The starting design is a 63-residue minibinder modelled against the ribosomal protein S18 acetylase RimI from Paenibacillus.

Target sequence: MIRLRRPALDDEAIIQLVKRELLPHSHLTASHEQLLKEIPERLKVGPTYVAVDRHNRAIGFVHVYVREGTLIIDMLAVAQDSQHRGIGRQLMRKAEQYGKYKRCAQARMMVDYGNVQAERFYERRGYRFIRFVPAVVCHEMGKKL

Starting binder sequence: MEEKYALLYRAKGGSKWRVVDVEENPYTEKEVEKDLREYNKKFPDRFDFKKVLSSDVDFEKFR

Predicted starting complex, target first:
């Protein structure tokens, strides 16, 4: 089931998903501890959808915001033991539905350089390479909505 | 008749070049040489960069 984030209930699980699933691929110079500390504030700029298990615990999430007619898919993570169950696809569908509701022309995200699994996941959903972004060592990918 | 350029990059020691940007090309020569110097300085051990003529690049190949 996918629902909107409830900060008091979900934020610790979201922080753990970022730590376990996203930070290992990150090329950022800031400490991982500092990056994790900033997650609650980062989540305030737009909606976050969570995928929950039968115990209402977050096992995946997507955080998005809109900038200048573009849906920014800021973070997407699914717990390793829950991957390959279509959860990432369901979260992306929800994110893209939000982008269409906000009348976005396109969706964009950053994928850490070398994260081949994430690149393939987005490619299967119709996202294509836009550029290498040297400042953060990421590929930017995009799709028209 | 001003020539335009693109940047390519690859992992150091790799053989496969990719274009840096499919949307915001081409560059003037002065612009591309500035970026080339900056990126080679920033990533001496991780990446190779090279300047090519924009007309020699099939940007759709990299989408």
């Amino acid at each position: 089931m996918i629902r909107l984030r409830r900060p008091a209930l979900d934020d610790e699980a979201i922080i753990q998903l970022v730590k376990r699933e996203l930070l290992p691929h990150s090329h950022l110079t800031a400490s991982h501890e500092q990056l994790l500390k900033e997650i609650p504030e980062r989540l305030k700029v737009g909606p976050t959808y969570v995928a929950v298990d039968r115990h209402n615990r977050a096992i995946g999430f997507v955080h998005v915001y809109v900038r200048e007619g573009t849906l920014i898919i800021d973070m997407l993570a699914v717990a390793q033991d829950s991957q390959h169950r279509g959860i990432g696809r369901q979260l992306m569908r929800k994110a893209e539905q939000y982008g269409k509701y906000k009348r976005c022309a396109q969706a964009r995200m950053m994928v850490d350089y070398g994260n081949v699994q994430a690149e393939r996941f987005y490619e299967r959903r119709g996202y294509r390479f836009i550029r290498f972004v040297p400042a953060v060592v990421c590929h930017e990918m995009g799709k028209k909505l | 008749m001003e020539e335009k350029y693109a940047l390519l990059y690859r992992a150091k020691g790799g053989s496969k070049w990719r274009v840096v940007d499919v949307e915001e090309n081409p560059y003037t020569e002065k612009e591309v040489e500035k970026d080339l110097r900056e990126y080679n300085k920033k990533f001496p051990d991780r990446f190779d960069f090279k300047k090519v003529l924009s007309s020699d690049v099939d940007f759709e190949k990299f989408r």

The structures and outcomes described here all come from computation, and none has been checked by experiment.

The binder lies along a target strand running from F129 to F132. Binder loop residues V20 and V22 form backbone hydrogen bonds with target F132 and I130, while D21 and E23 form salt bridges with target R131, and E23 also with R108. Binder Y9, F47 and F49 gather around target F132, and Y9 hydrogen-bonds to target H139. Nearby, binder Y39 and F43 rest on target P134, and binder R46 reaches target H27.

Trial 1. What happens when the starting binder receives Y39→W in its first helix and F43→Y in the following loop?

Result: The pair is predicted to strengthen binding, and the variant becomes the current lead. W39 rests on target P134, as the tyrosine did. Y43 keeps the contacts with target P134 and V137 and adds a hydrogen bond to the P134 backbone. A broader ring against proline and a hydroxyl with a partner are both plausible gains, but their shares cannot be separated.

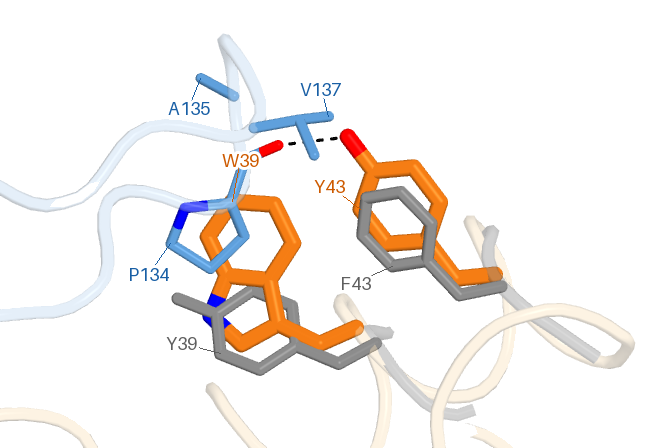
Y39→W and F43→Y beside target P134, A135 and V137, with old side chains in gray, new ones in orange and target residues in blue. These views use one predicted model apiece and draw its polar contacts as dashes; the description keeps to bonds found in a majority of the models.

Trial 2. How does the current lead respond to the loop substitution V22→T?

Result: The modelled interface improves, and T22 is carried forward. Threonine is branched like valine, and it preserves both the packing on target F129 and I130 and the backbone pairing with I130. It also makes a further hydrogen bond to the I130 backbone, which probably explains the gain.

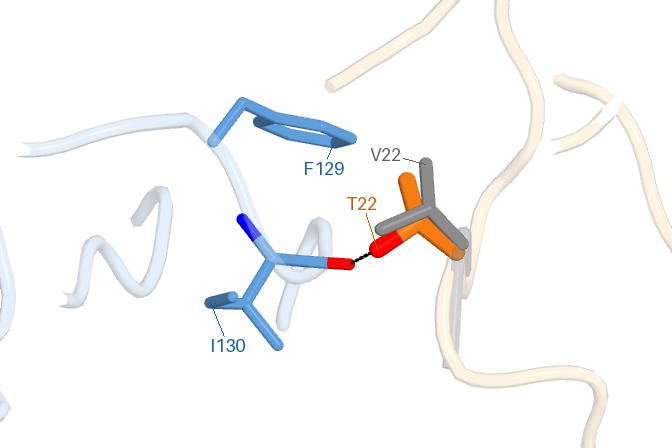
V22→T beside target F129 and I130.

Trial 3. What is the effect of making V19→L and T28→D together, both in binder loops?

Result: The variant ranks far worse and is set aside. In the current lead, V19 only grazes target F129, and T28 has no lasting contact with the target. The variant cannot be placed reliably, so there are no new contacts to explain the loss or assign it to either substitution.

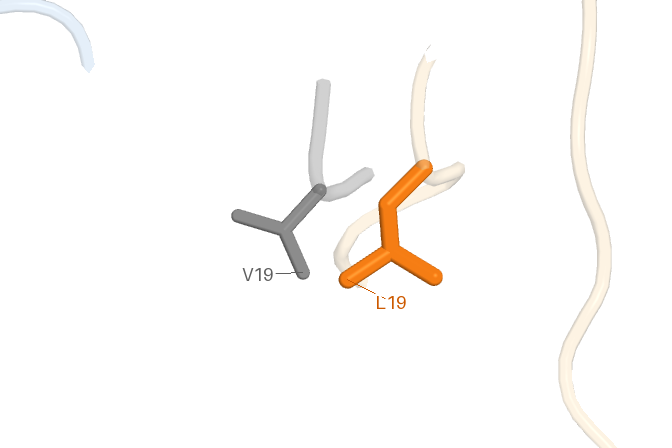
V19→L, with no target residue close enough to be drawn.

Trial 4. What does V19→L do by itself?

Result: It is predicted to weaken binding greatly, so the current lead stands. Again no dependable binding arrangement emerges, which shows that T28→D is not needed for the loss. Valine's marginal contact with target F129 does not explain why this version of the binder is so sensitive to leucine.

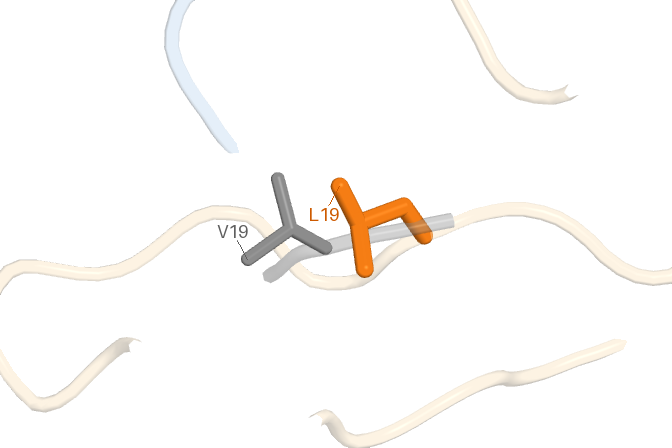
V19→L as a single substitution, with no target residue near enough to show.

Trial 5. How does the binder fare with the aromatic loop substitutions R18→Y and D21→W?

Result: The modelled interface deteriorates sharply, and neither is kept. In the current lead, R18 lies against target F129, while D21 touches target R131 and pairs with its charge. The substitutions remove that charge pair and put bulky rings along the contact edge. Either could be disruptive, but the variant's position is too uncertain to tell.

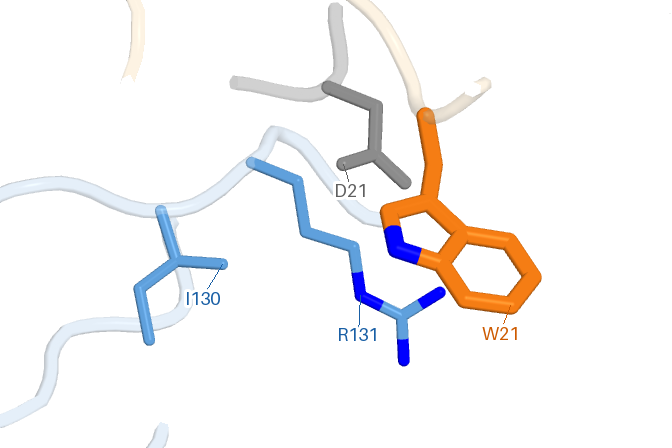
D21→W beside target I130 and R131.

Trial 6. What if D21→W is paired with E23→Q, in the same loop?

Result: This combination is predicted to diminish binding, and the current lead is unchanged. W21 lies against target I130 and R131 but cannot form the aspartate's salt bridge. Neutral Q23 loses the glutamate's salt bridges to target R108 and R131, along with its contact with I130. The new packing apparently fails to make up for these losses. Since this variant still docks, W21 does not always prevent docking.

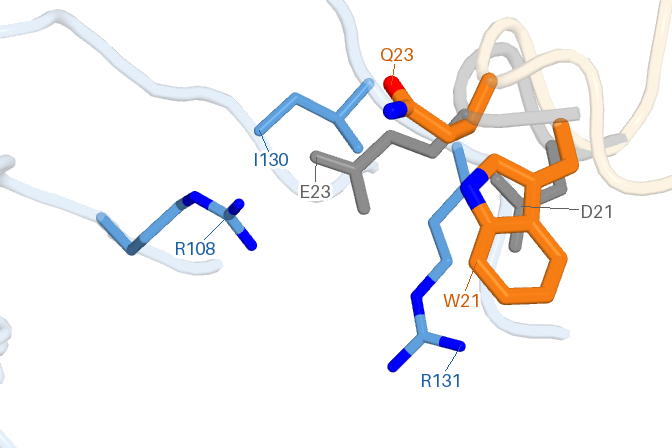
D21→W and E23→Q with target R108, I130 and R131.

Trial 7. What follows from D21→S and R46→M, in separate binder loops?

Result: The variant ranks better and becomes the current lead. S21 gives up the salt bridge and makes no persistent target contact. M46 trades the arginine's hydrogen bond to target H27 for packing on target Y113, whose ring suits a flexible, nonpolar side chain. Binder Y9 now touches Y113 too.

The backbone pairing also moves. Binder V19 takes over from V20 in hydrogen-bonding to target F132, and it now lies against target R131. Binder T22 loses its backbone pairing with I130 and its contact with F129. The gain may come from this rearrangement or from the packing around Y113, and neither substitution can be credited alone. The D21 salt bridge, at least, is dispensable in this combination.

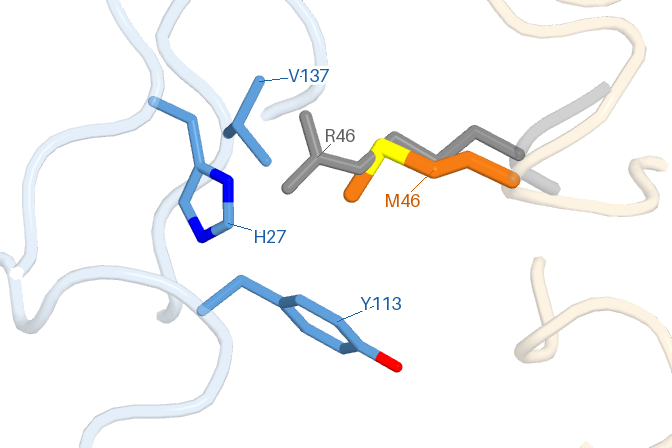
R46→M with target H27, Y113 and V137.

Trial 8. What does A11→P do in the binder's first strand?

Result: Predicted binding is essentially unchanged, and A11 stays. Proline turns the alanine's glancing contact with target Y113 into proper packing, but binder M46 loses its own contact with that ring. The two effects may simply cancel.

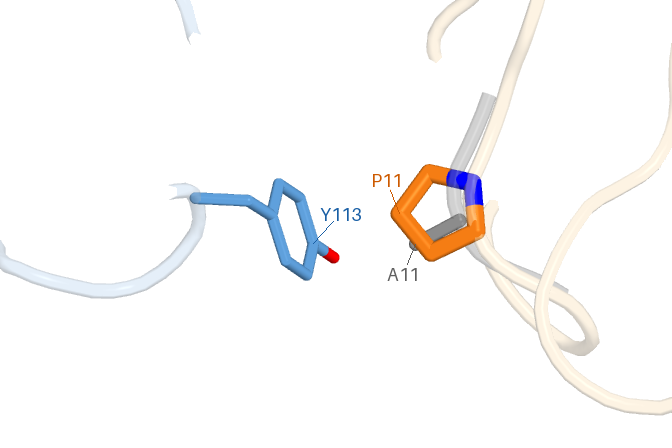
A11→P beside target Y113.

Trial 9. How do Y9→W and F47→Y, in the binder's first and second strands, affect the complex?

Result: They are predicted to weaken binding substantially and are not adopted. W9 still touches target Y113 and F132 but lacks the tyrosine's hydrogen bond to H139. Y47 keeps contact with F132, leaves Y113 and V137, and instead lies against P134 and hydrogen-bonds to its backbone.

The whole binder shifts. The backbone bond to target F132 returns from V19 to V20, V19 leaves R131, and T22 regains F129. Binder R18 leaves F129 and hydrogen-bonds to target Y113. These new contacts seem a poor exchange for the previous aromatic fit, although either substitution could be responsible.

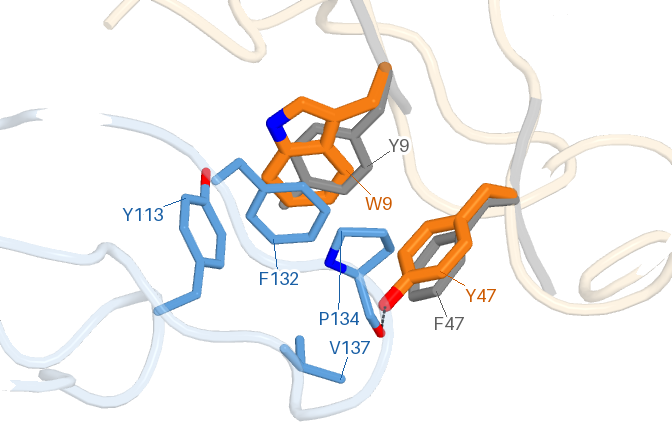
Y9→W and F47→Y with target Y113, F132, P134 and V137, the old binder laid onto the new pose.

Trial 10. What comes of shrinking two binder side chains, with R18→S in a loop and F49→L in the second strand?

Result: The variant ranks much worse, and the current lead remains. R18 had lain against target F129, and F49 against target F132 and P134. Serine has little of arginine's reach, and leucine lacks a flat aromatic face, so both contacts may suffer. With no trustworthy placement for the variant, the cause remains unresolved.

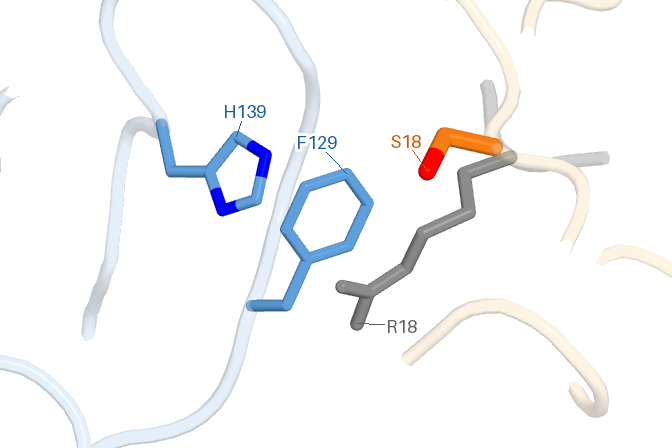
R18→S with target F129 and H139, the variant laid onto the earlier design's pose.

Trial 11. What is the effect of F47→Y alone?

Result: The modelled interface deteriorates severely, so F47 is retained. The phenylalanine sits among target Y113, F132 and V137, and the tyrosine variant finds no convincing way to dock. A hydroxyl probably fits badly in this snug, largely nonpolar spot. This substitution could therefore account for the loss in trial 9, leaving the effect of Y9→W unknown.

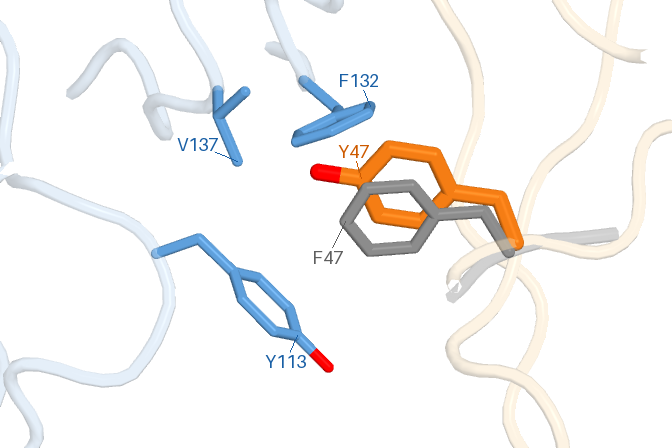
F47→Y with target Y113, F132 and V137, the variant laid onto the earlier design's pose.

Trial 12. What happens when A11→P is combined with the loop substitution M46→K?

Result: The variant ranks about level with the current lead and does not replace it. This time P11 only brushes target Y113, much as alanine does. K46 gives up the methionine's packing on Y113 and hydrogen-bonds to target H27, as the original arginine did. Position 46 seems able to use either partner, at least alongside P11.

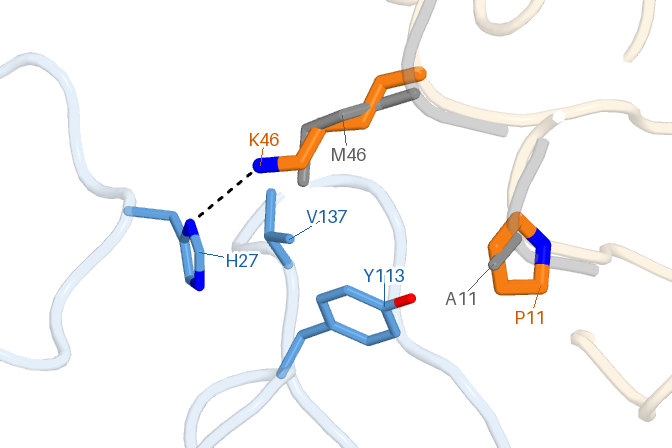
A11→P and M46→K with target H27, Y113 and V137.

Trial 13. What does V19→L do in the current lead, which now carries S21 and M46?

Result: It is predicted to boost binding, and this variant takes over as the current lead. L19 keeps the backbone hydrogen bond to target F132 and loses the valine's packing on R131, so its contacts do not explain the gain. The same substitution was very damaging in trial 4, before position 19 paired with F132. The rearrangement in trial 7 may have given leucine a more suitable setting, a reminder that a substitution's effect depends on the rest of the design.

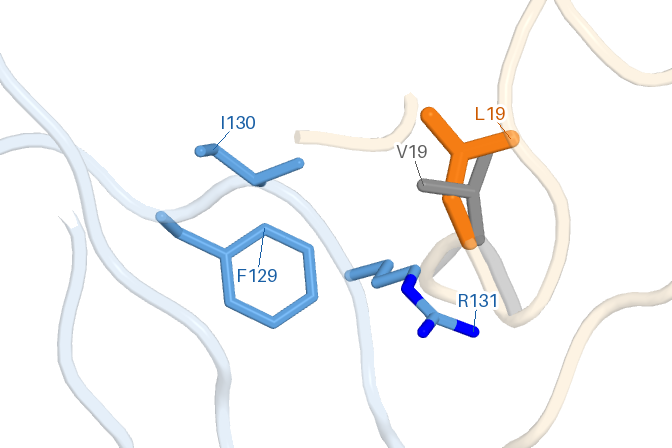
V19→L with target F129, I130 and R131.

Trial 14. How does the binder respond to F47→L in its second strand?

Result: The substitution is predicted to diminish binding sharply and is dropped. The variant has no reliable docked position. Leucine is hydrophobic, but it probably cannot span target Y113, F132 and V137 as the phenyl ring does. Together with the tyrosine result, this suggests that the site selects for shape as well as nonpolar character.

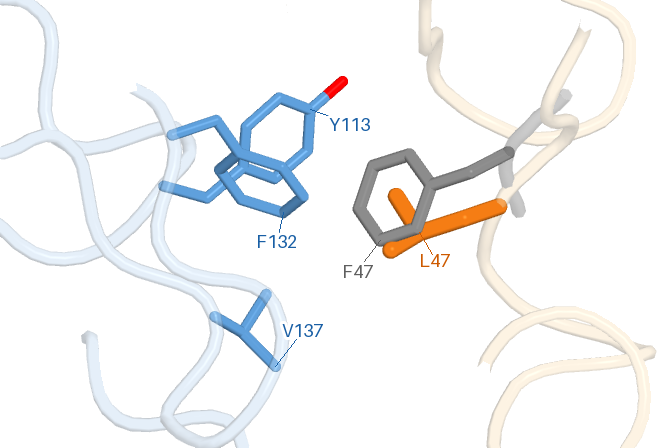
F47→L with target Y113, F132 and V137.

Trial 15. What does F62→Y do near the binder's C-terminus?

Result: The modelled interface is about as good as before, and F62 stays. Either ring only skims target F129, so the added hydroxyl seems to have little to gain or disturb.

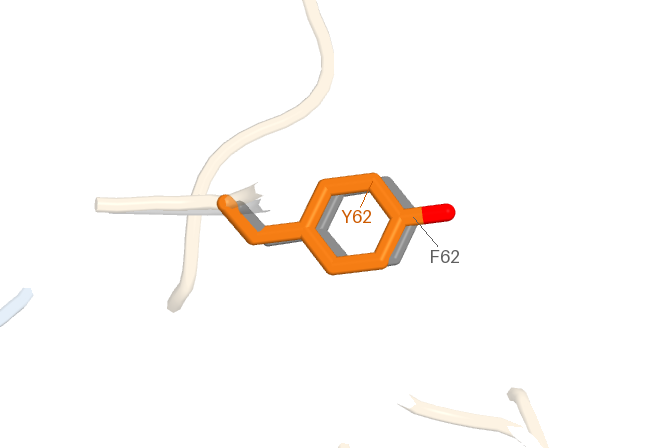
F62→Y, with no target residue close enough to be drawn.

Trial 16. What is the effect of E38→K in the binder's first helix together with F59→Y in a loop?

Result: The ranking hardly moves, and neither is carried forward. Neither position holds a contact with the target before or after, which probably explains why even a charge reversal makes so little difference.

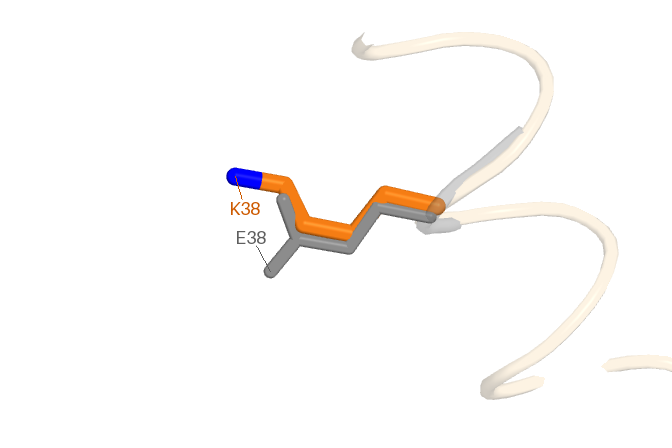
E38→K, with no target residue near enough to show.

The best design overall is the one from trial 13, carrying V19→L, D21→S, V22→T, Y39→W, F43→Y and R46→M. It ranks far better than the start, and its interface is predicted with confidence.

Final binder sequence: MEEKYALLYRAKGGSKWRLVSTEENPYTEKEVEKDLREWNKKYPDMFDFKKVLSSDVDFEKFR

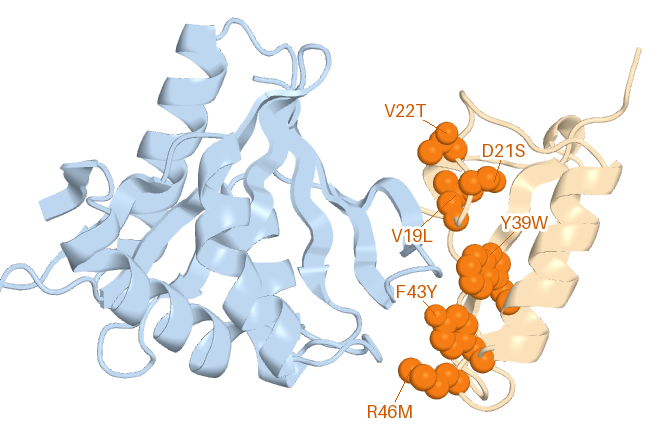
The whole final complex, with the target in pale blue, the binder in pale orange and side chains that differ from the start as orange spheres.

For this target, the predictions favor an aromatic cluster around its Y113, F132, P134 and V137. Binder position 47 is best left as phenylalanine, touching Y113, F132 and V137. Y9 packs on Y113 and F132 while hydrogen-bonding to H139, and F49 covers F132 and P134. Large rings at 39 and 43 are favored as a pair, with tryptophan on target P134 and A135, and tyrosine on P134 and V137 with a hydrogen bond to the P134 backbone.

Along the target strand, the final model pairs the backbone of binder L19 with F132, sets the small nonpolar V20 against F132 and P134, and lays the long side chain of R18 on F129. Leucine at 19 is favored only in the design carrying S21 and M46. T22 helps in the earlier arrangement, although neither it nor M46 is among the final design's main contacts.

The predictions argue against tyrosine or leucine at 47. They also disfavor R18→Y with D21→W, D21→W with E23→Q, and R18→S with F49→L, though only as pairs. The substitutions tried at the peripheral positions 11, 38, 59 and 62 offer no predicted gain.